# Designing an antibody against a RidA family protein

How can an antibody cover a surface where greasy side chains sit right beside charged ones? Burying leucine or isoleucine is favourable, but taking water away from arginine or glutamate carries a cost that polar partners must repay. This site, on a RidA family protein from Alphaproteobacteria, mixes both kinds across helices, strands and a loop.

The target sequence: MAAYCRAVVEGDYIHVSGTVGADPETGEMPEDAGLQARNIFRIVKPVLEENGSGIDLVIRNRVFLTDIEHLQAVAEVLRENFADNPPANTTLLTGIPAPGAKVEIEITAKRRDA

The starting antibody Fv: VH: QVQLQQPGAELVQPGTSVRLSCKASGYTFTDYFIHWVKQRPGQGLEWIGEILPQYGLVNYNEKFKTKATLTVDKSSSTAYMQLSSLTSEDSAVYYCTRSDIFGVPFDYWGQGTLVTVSA VL: DIQMTQSPASLSASVGETVTITCRASGNILIILAWYQQKQGKSPQLLVYNAKKLADGVPSRFSGSESGTQYSLKINSLQPEDFGSYYCQHYKNLPYTFGSGTKLELK

The predicted pose of the binder on its target:
Amino acid sequence: MAAYCRAVVEGDYIHVSGTVGADPETGEMPEDAGLQARNIFRIVKPVLEENGSGIDLVIRNRVFLTDIEHLQAVAEVLRENFADNPPANTTLLTGIPAPGAKVEIEITAKRRDA
Amino acid sequence: QVQLQQPGAELVQPGTSVRLSCKASGYTFTDYFIHWVKQRPGQGLEWIGEILPQYGLVNYNEKFKTKATLTVDKSSSTAYMQLSSLTSEDSAVYYCTRSDIFGVPFDYWGQGTLVTVSA
Amino acid sequence: DIQMTQSPASLSASVGETVTITCRASGNILIILAWYQQKQGKSPQLLVYNAKKLADGVPSRFSGSESGTQYSLKINSLQPEDFGSYYCQHYKNLPYTFGSGTKLELK
């Protein structure tokens, strides 16, 4: 089972649903929170591009973690993806309903040329 | 206005411990890492470690993990670093500084505390 | 651990000159690098982060660039207040490390 995420395009903005890091090819949830975060971007990036956007146009990021111990592994992934254009960010500790999920990310982006 | 306030100097004896303070104001103390940085005369800057005050999450540079202990008091918005078993090699200026989690590194620095370990 | 090799160790220049300071990372840091200025007797101050982004209030005569694992800080048309020490620092992963510093002195 492949993972994917939903996006709602409204006006100049693309709102991507909270996305967890199951492998987009196999549907398996890896144990490592950093790899889960990398998988989230593998899922989200093409969705943004299909809707006239990109990682470079992300303006708002919300990160949900099940445990603070996941923070540095996830943060490293965020820095790598957002170094050129850092978005506003909020990080929370909370439960995530998806089995095995350690991180969930919710993204808002602008459309290109908006 | 973001400020990190440190005492100017500490004169201490070899073999003892000292606790350095870093009082934060002008921002939400629990949302930023506090880092500690050592600078000896004629030597550059060394990162000692970091603490995220909300959770007490601490990460140390391996070189300092038996020398330094990082703590916070959230009610007073104060970070602490204890240095143990002081030697002359610990004589240095020690800075506290902050970072956000993701985007901007060490954007505000304390004025530094000069620790002098008596000979 | 990633090491930052900074050069030159010292540099003499006159007001109005343009200077460049470099750091080379021992591994790929993916532009996750900062530059700091430290004037004598003062704490460091952030100048540049993510290799090229100027911190708030930093004059446009400062600029950062990168090529592979080499990072540069350029100061166009030096002003009297620019003399002091400069340090690079990576923050890609723990532990964070600084370059050894460059002392920029008035010729």

Residues are numbered sequentially along each chain. All structures and binding outcomes here come from computer prediction, and none is measured in the lab. Each round is compared with the best design so far, which is replaced only when a variant beats it.

1. What does heavy-chain Tyr55Ile do to predicted binding strength? It lowers it. Tyr55, in CDR-H2, rests against the target's Ile68 and Leu93. The variant's pose is too uncertain to read, but the shorter isoleucine may be unable to span both.

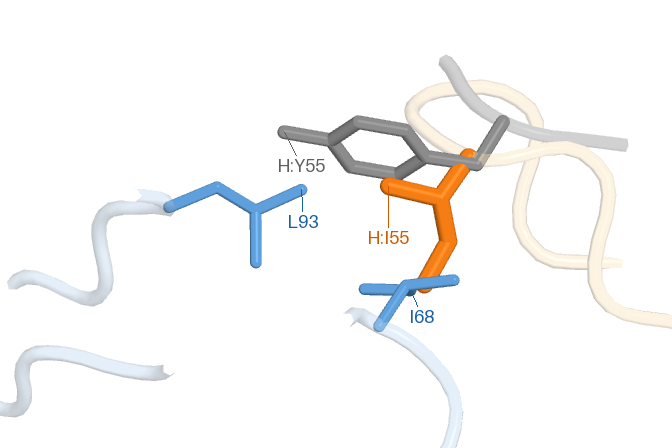
Heavy-chain Tyr55Ile, laid onto the earlier pose near target Ile68 and Leu93, with the old side chain gray, the new one orange and target residues blue. Throughout, dashed lines are the polar contacts of just the one model drawn; the text counts only contacts that most of the models share.

2. How does light-chain Ile31His compare with the best design so far in predicted affinity? It falls short. Ile31, in CDR-L1, touches Ala83 in the target's loop. No dependable structure emerges for the variant, though a polar ring is plausibly a poorer partner for alanine's methyl group.

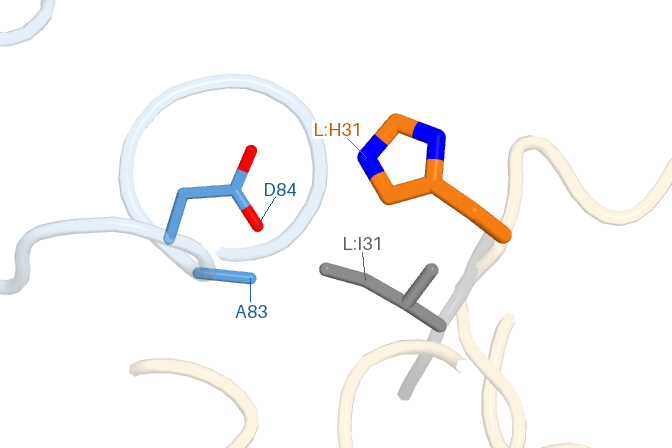
Light-chain Ile31His with target Ala83 and Asp84.

3. What verdict does heavy-chain Phe102Gly earn? Unfavourable: computed binding goes down. Phe102, in CDR-H3, nestles among target Leu71, Ala75, Leu78, Asn89 and Thr91, between helix and strand. The variant cannot be placed reliably, but glycine has no side chain and presumably leaves this largely nonpolar hollow empty.

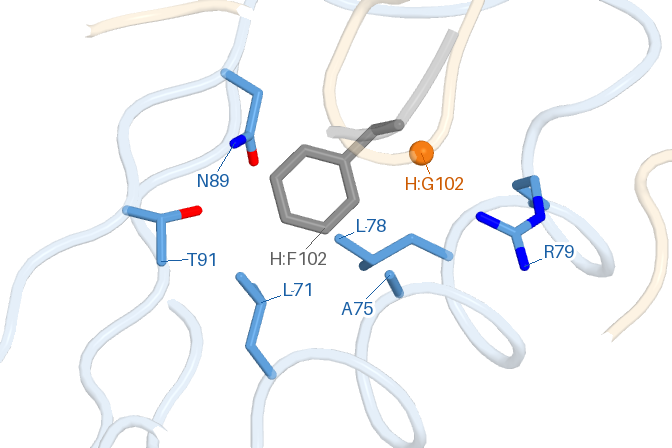
Heavy-chain Phe102Gly with target Leu71, Ala75, Leu78, Arg79, Asn89 and Thr91.

4. Is predicted binding preserved with light-chain Leu94Trp? No, it is greatly reduced. Leu94, in CDR-L3, lies against target Gln72. Tryptophan may be too bulky for that space, although the pose is too doubtful to show a clash.

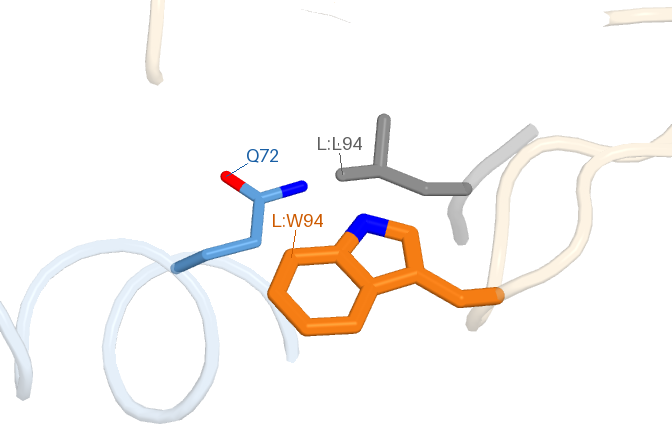
Light-chain Leu94Trp with target Gln72.

5. Is heavy-chain Phe102Asp expected to make a better binder? No, a far poorer one. Its contacts are unresolved, but a carboxylate in the hollow beside target Leu71 and Leu78 would likely give up water without finding a compensating charge.

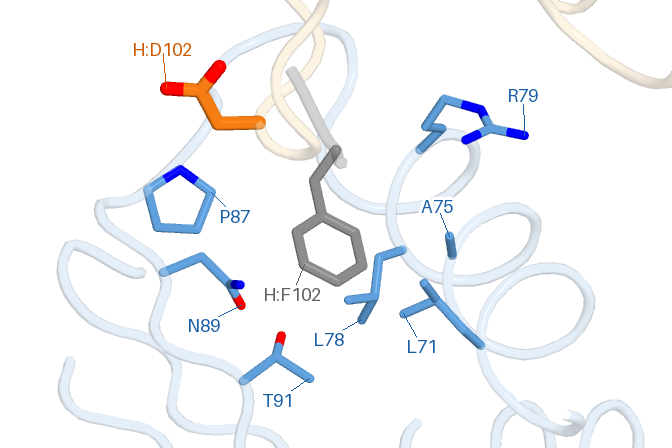
Heavy-chain Phe102Asp, laid onto the earlier pose near target Leu71, Ala75, Leu78, Asn89 and Thr91.

6. What effect does heavy-chain Asn59Phe have on modelled binding? It weakens it sharply. Asn59, in CDR-H2, only grazes target Gln72, and the variant has no trustworthy pose. So slight a contact does not explain the loss; perhaps the ring crowds the nearby hydrogen bond from heavy-chain Glu50 to Gln72.

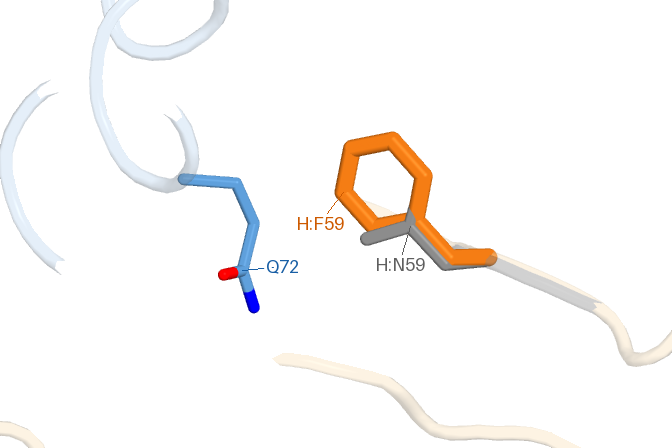
Heavy-chain Asn59Phe, laid onto the earlier pose near target Gln72.

7. Where does light-chain Asn50Leu stand in predicted affinity? Below the best design so far. Asn50, in CDR-L2, touches target Ala83 and hydrogen-bonds to its backbone. The new arrangement is uncertain, but leucine's side chain cannot make that bond, which probably accounts for the drop.

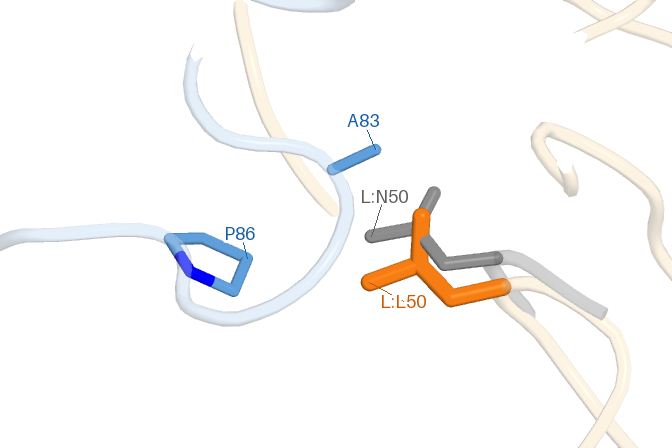
Light-chain Asn50Leu with target Ala83 and Pro86.

8. How should light-chain Tyr91Phe be judged? Unfavourably, since predicted binding declines. Tyr91, in CDR-L3, leans on target Arg79 and hydrogen-bonds to it through its own backbone. Phenylalanine keeps both ring and backbone, so these contacts leave the result unexplained, and the variant offers no reliable pose.

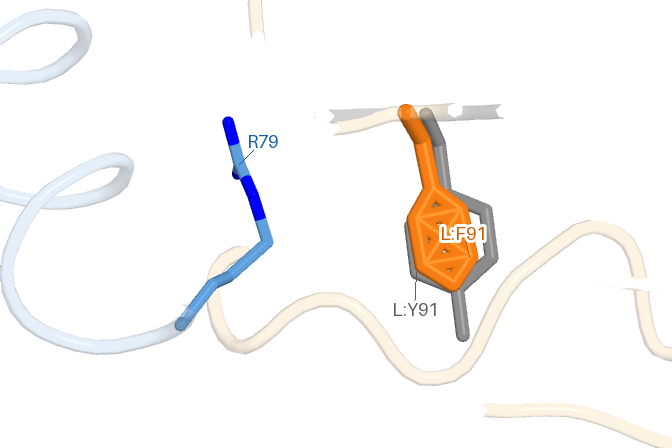
Light-chain Tyr91Phe with target Arg79.

9. Does modelled binding hold up with light-chain Lys53Ser? No, it drops. Lys53, in CDR-L2, lies along target Asp84 and Pro86 and hydrogen-bonds to the Asp84 backbone. Serine's placement is unclear, but it is probably too short to reach, and it removes a positive charge near an acidic residue.

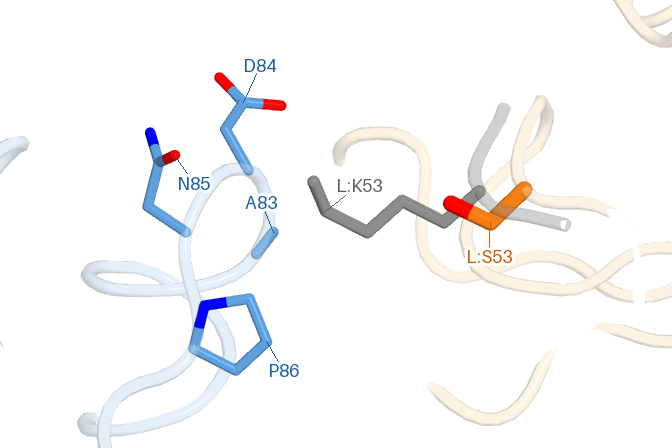
Light-chain Lys53Ser with the target loop from Ala83 to Pro86.

10. Is heavy-chain Phe102Arg + light-chain Ile32Val predicted to bind better? No, much worse. Arginine brings charge to the hollow that Phe102 fills, while valine shortens a CDR-L1 side chain that meets target Arg79 and Glu80. Either could hurt, and with no convincing pose or separate test, the blame cannot be divided.

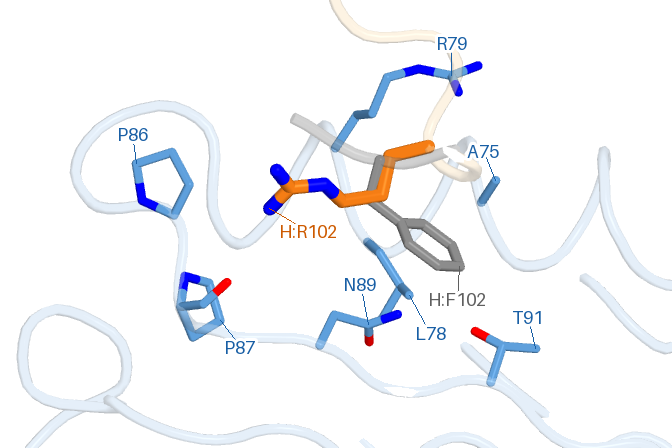
Heavy-chain Phe102Arg, laid onto the earlier pose near target Ala75, Leu78, Arg79, Asn89 and Thr91.

11. How does heavy-chain Gly103Trp affect predicted binding strength? It raises it greatly. Gly103, in CDR-H3, makes no lasting contact, whereas tryptophan settles against target Leu78, Arg79, Phe82, Pro86 and Pro87. Its broad ring appears to cover a previously unused, mostly nonpolar patch where helix meets loop. This becomes the best design so far.

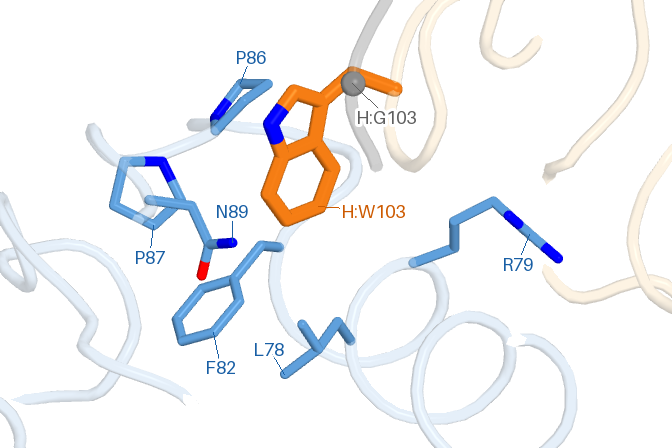
Heavy-chain Gly103Trp with target Leu78, Arg79, Phe82, Pro86, Pro87 and Asn89.

12. How does heavy-chain Trp103Phe + light-chain Asn93Tyr compare in computed affinity? It trails the best design so far. The smaller ring at 103 keeps most of the patch but trades target Arg79 for Asn89. In CDR-L3, Tyr93 presses on target Glu76, which Asn93 only brushes. Some packing is gained elsewhere, but heavy-chain Glu50 loses its hydrogen bond to Gln72 and light-chain Lys92 its salt bridge to Glu76. These losses may matter, and either substitution could be responsible.

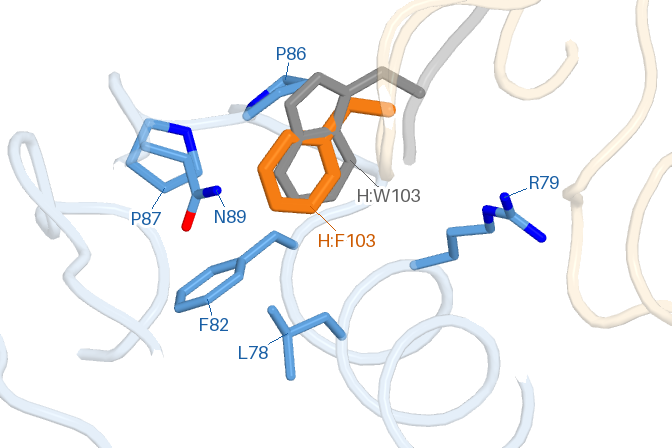
Heavy-chain Trp103Phe with target Leu78, Arg79, Phe82, Pro86, Pro87 and Asn89.

13. What is the verdict on heavy-chain Tyr55Ile, now alongside Trp103? Unfavourable: predicted binding falls. Isoleucine keeps the contact with target Ile68 but loses Leu93, supporting the idea that tyrosine's reach lets it bridge helix and strand.

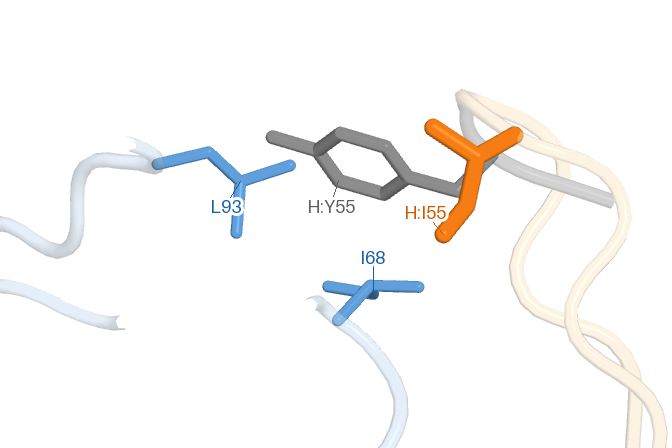
Heavy-chain Tyr55Ile with target Ile68 and Leu93.

14. Is predicted binding preserved with heavy-chain Phe102Ile? Preserved and improved. Isoleucine retains target Ala75, Leu78 and the backbone hydrogen bond to Arg79, while giving up Leu71 and Asn89. Elsewhere, heavy-chain Leu52 gains contact with Ile68 and heavy-chain Val104 with Arg79, and a backbone hydrogen bond to Arg79 appears at light-chain Lys92 as one disappears at heavy-chain Ile101. Taken with the glycine and aspartate results, this suggests the hollow needs a hydrophobic side chain, and that a compact one may fit better beside Trp103. The substitution is carried forward.

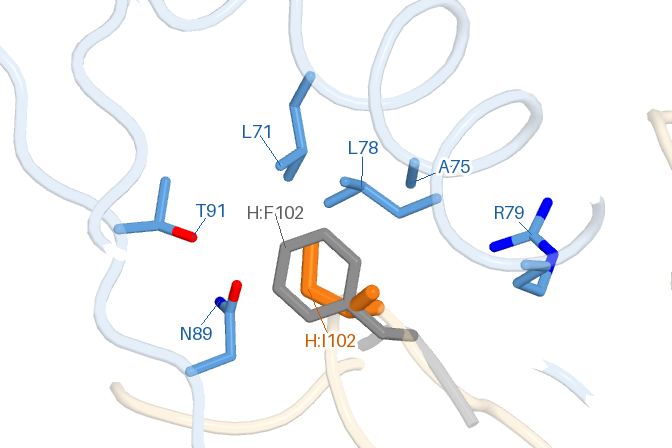
Heavy-chain Phe102Ile with target Leu71, Ala75, Leu78, Arg79, Asn89 and Thr91.

15. Is heavy-chain Val104Pro + Pro105Tyr expected to be the better binder? Yes, it is. Proline at 104 touches target Arg79 as valine does, and neither residue at 105 makes steady contact. Heavy-chain Trp103 exchanges Leu78 for Ala83, while the heavy-chain Glu50 bond to Gln72 and Leu52 contact with Ile68 are lost. The contacts do not explain the gain, though moving the proline may favour a useful CDR-H3 shape. Both substitutions are kept, and neither can be credited alone.

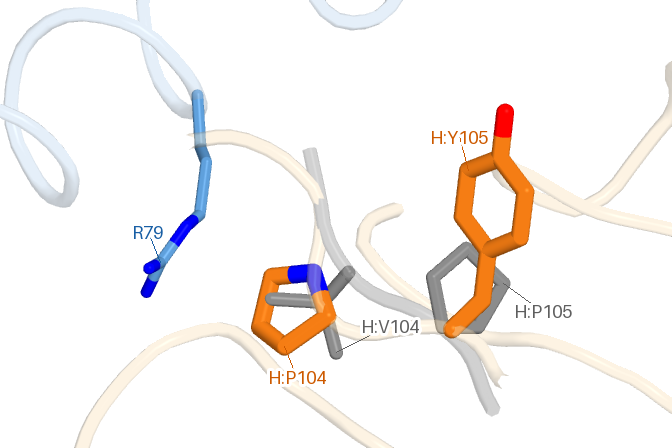
Heavy-chain Val104Pro + Pro105Tyr with target Arg79.

16. What does heavy-chain Trp103Phe + light-chain Asn93Tyr do to predicted binding in this new setting? It weakens it greatly. Phe103 touches the same target residues as Trp103 (Arg79, Phe82, Ala83 and Pro86), and Tyr93 meets Glu76 as Asn93 now does. Unchanged partners give no explanation. The smaller ring may bury less surface, but the two substitutions remain inseparable.

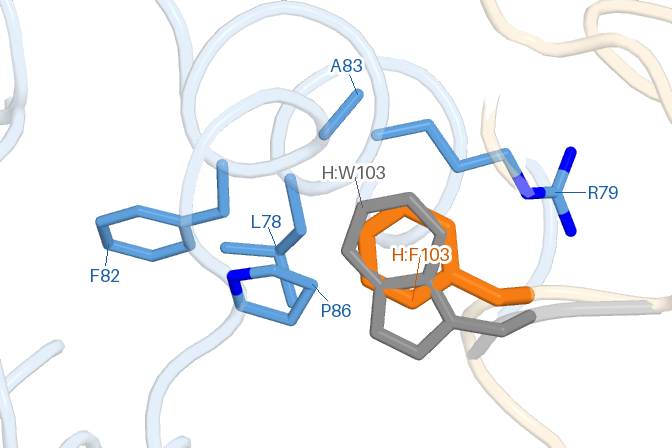
Heavy-chain Trp103Phe with target Leu78, Arg79, Phe82, Ala83 and Pro86.

17. How does heavy-chain Pro104Trp compare in predicted affinity? It falls far short of the best design so far. Tryptophan keeps target Arg79 and adds Gln72. Light-chain Tyr91 gains packing on Arg79 and light-chain Lys92 a salt bridge to Glu76, which light-chain Asn93 stops touching. Added contacts do not account for a loss; since valine and proline both fit here, the large ring may strain the loop.

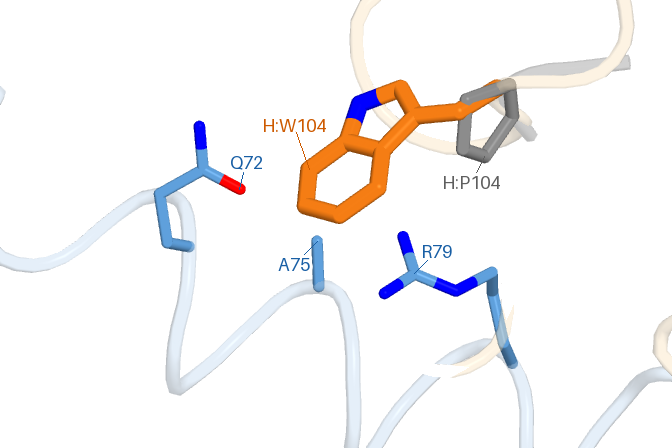
Heavy-chain Pro104Trp with target Gln72, Ala75 and Arg79.

The best design overall comes from round 15 and carries heavy-chain Phe102Ile + Gly103Trp + Val104Pro + Pro105Tyr, with the light chain unchanged. It is predicted to bind far better than the start, with a confidently modelled interface.

Its sequences: VH: QVQLQQPGAELVQPGTSVRLSCKASGYTFTDYFIHWVKQRPGQGLEWIGEILPQYGLVNYNEKFKTKATLTVDKSSSTAYMQLSSLTSEDSAVYYCTRSDIIWPYFDYWGQGTLVTVSA VL: DIQMTQSPASLSASVGETVTITCRASGNILIILAWYQQKQGKSPQLLVYNAKKLADGVPSRFSGSESGTQYSLKINSLQPEDFGSYYCQHYKNLPYTFGSGTKLELK

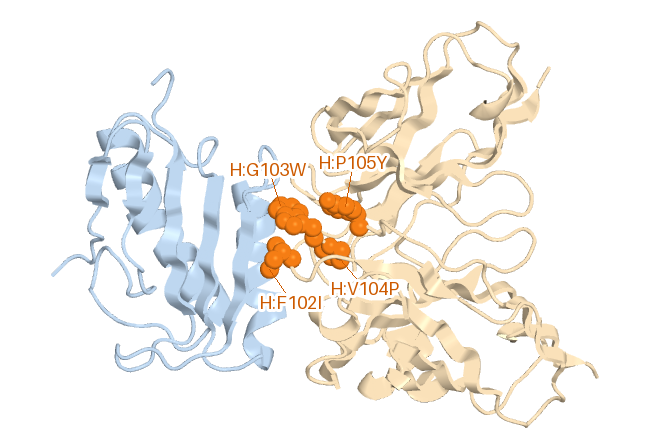
The final complex, with the target pale blue, the binder pale orange and side chains that differ from the start as orange spheres.

What does this target want from a binder? The predictions favour hydrophobic heavy-chain side chains over its nonpolar patches: tryptophan at 103 against Phe82 and Pro86, isoleucine at 102 against Ala75 and Leu78, and tyrosine at 55 spanning Ile68 and Leu93. Heavy-chain Phe33 and Ile101 cover Leu71, and the loop does best with Pro104 and Tyr105 together.

Target Arg79 is the hub, with packing from both chains and backbone hydrogen bonds from heavy-chain Ile102 and light-chain Tyr91 and Lys92, the last also pairing with Glu80. At the target's loop, the models favour light-chain Ile31 against Ala83, and polar light-chain Asn50 and Lys53 bonding to the backbone of Ala83 and Asp84.

The predictions argue against emptying or charging heavy-chain position 102, shortening heavy-chain Tyr55 or light-chain Lys53, and removing the polar groups of light-chain Asn50 or Tyr91. They also disfavour large rings near target Gln72, at heavy-chain 59 or 104 or light-chain 94. Added bulk pays off in these models where an open nonpolar patch can receive it.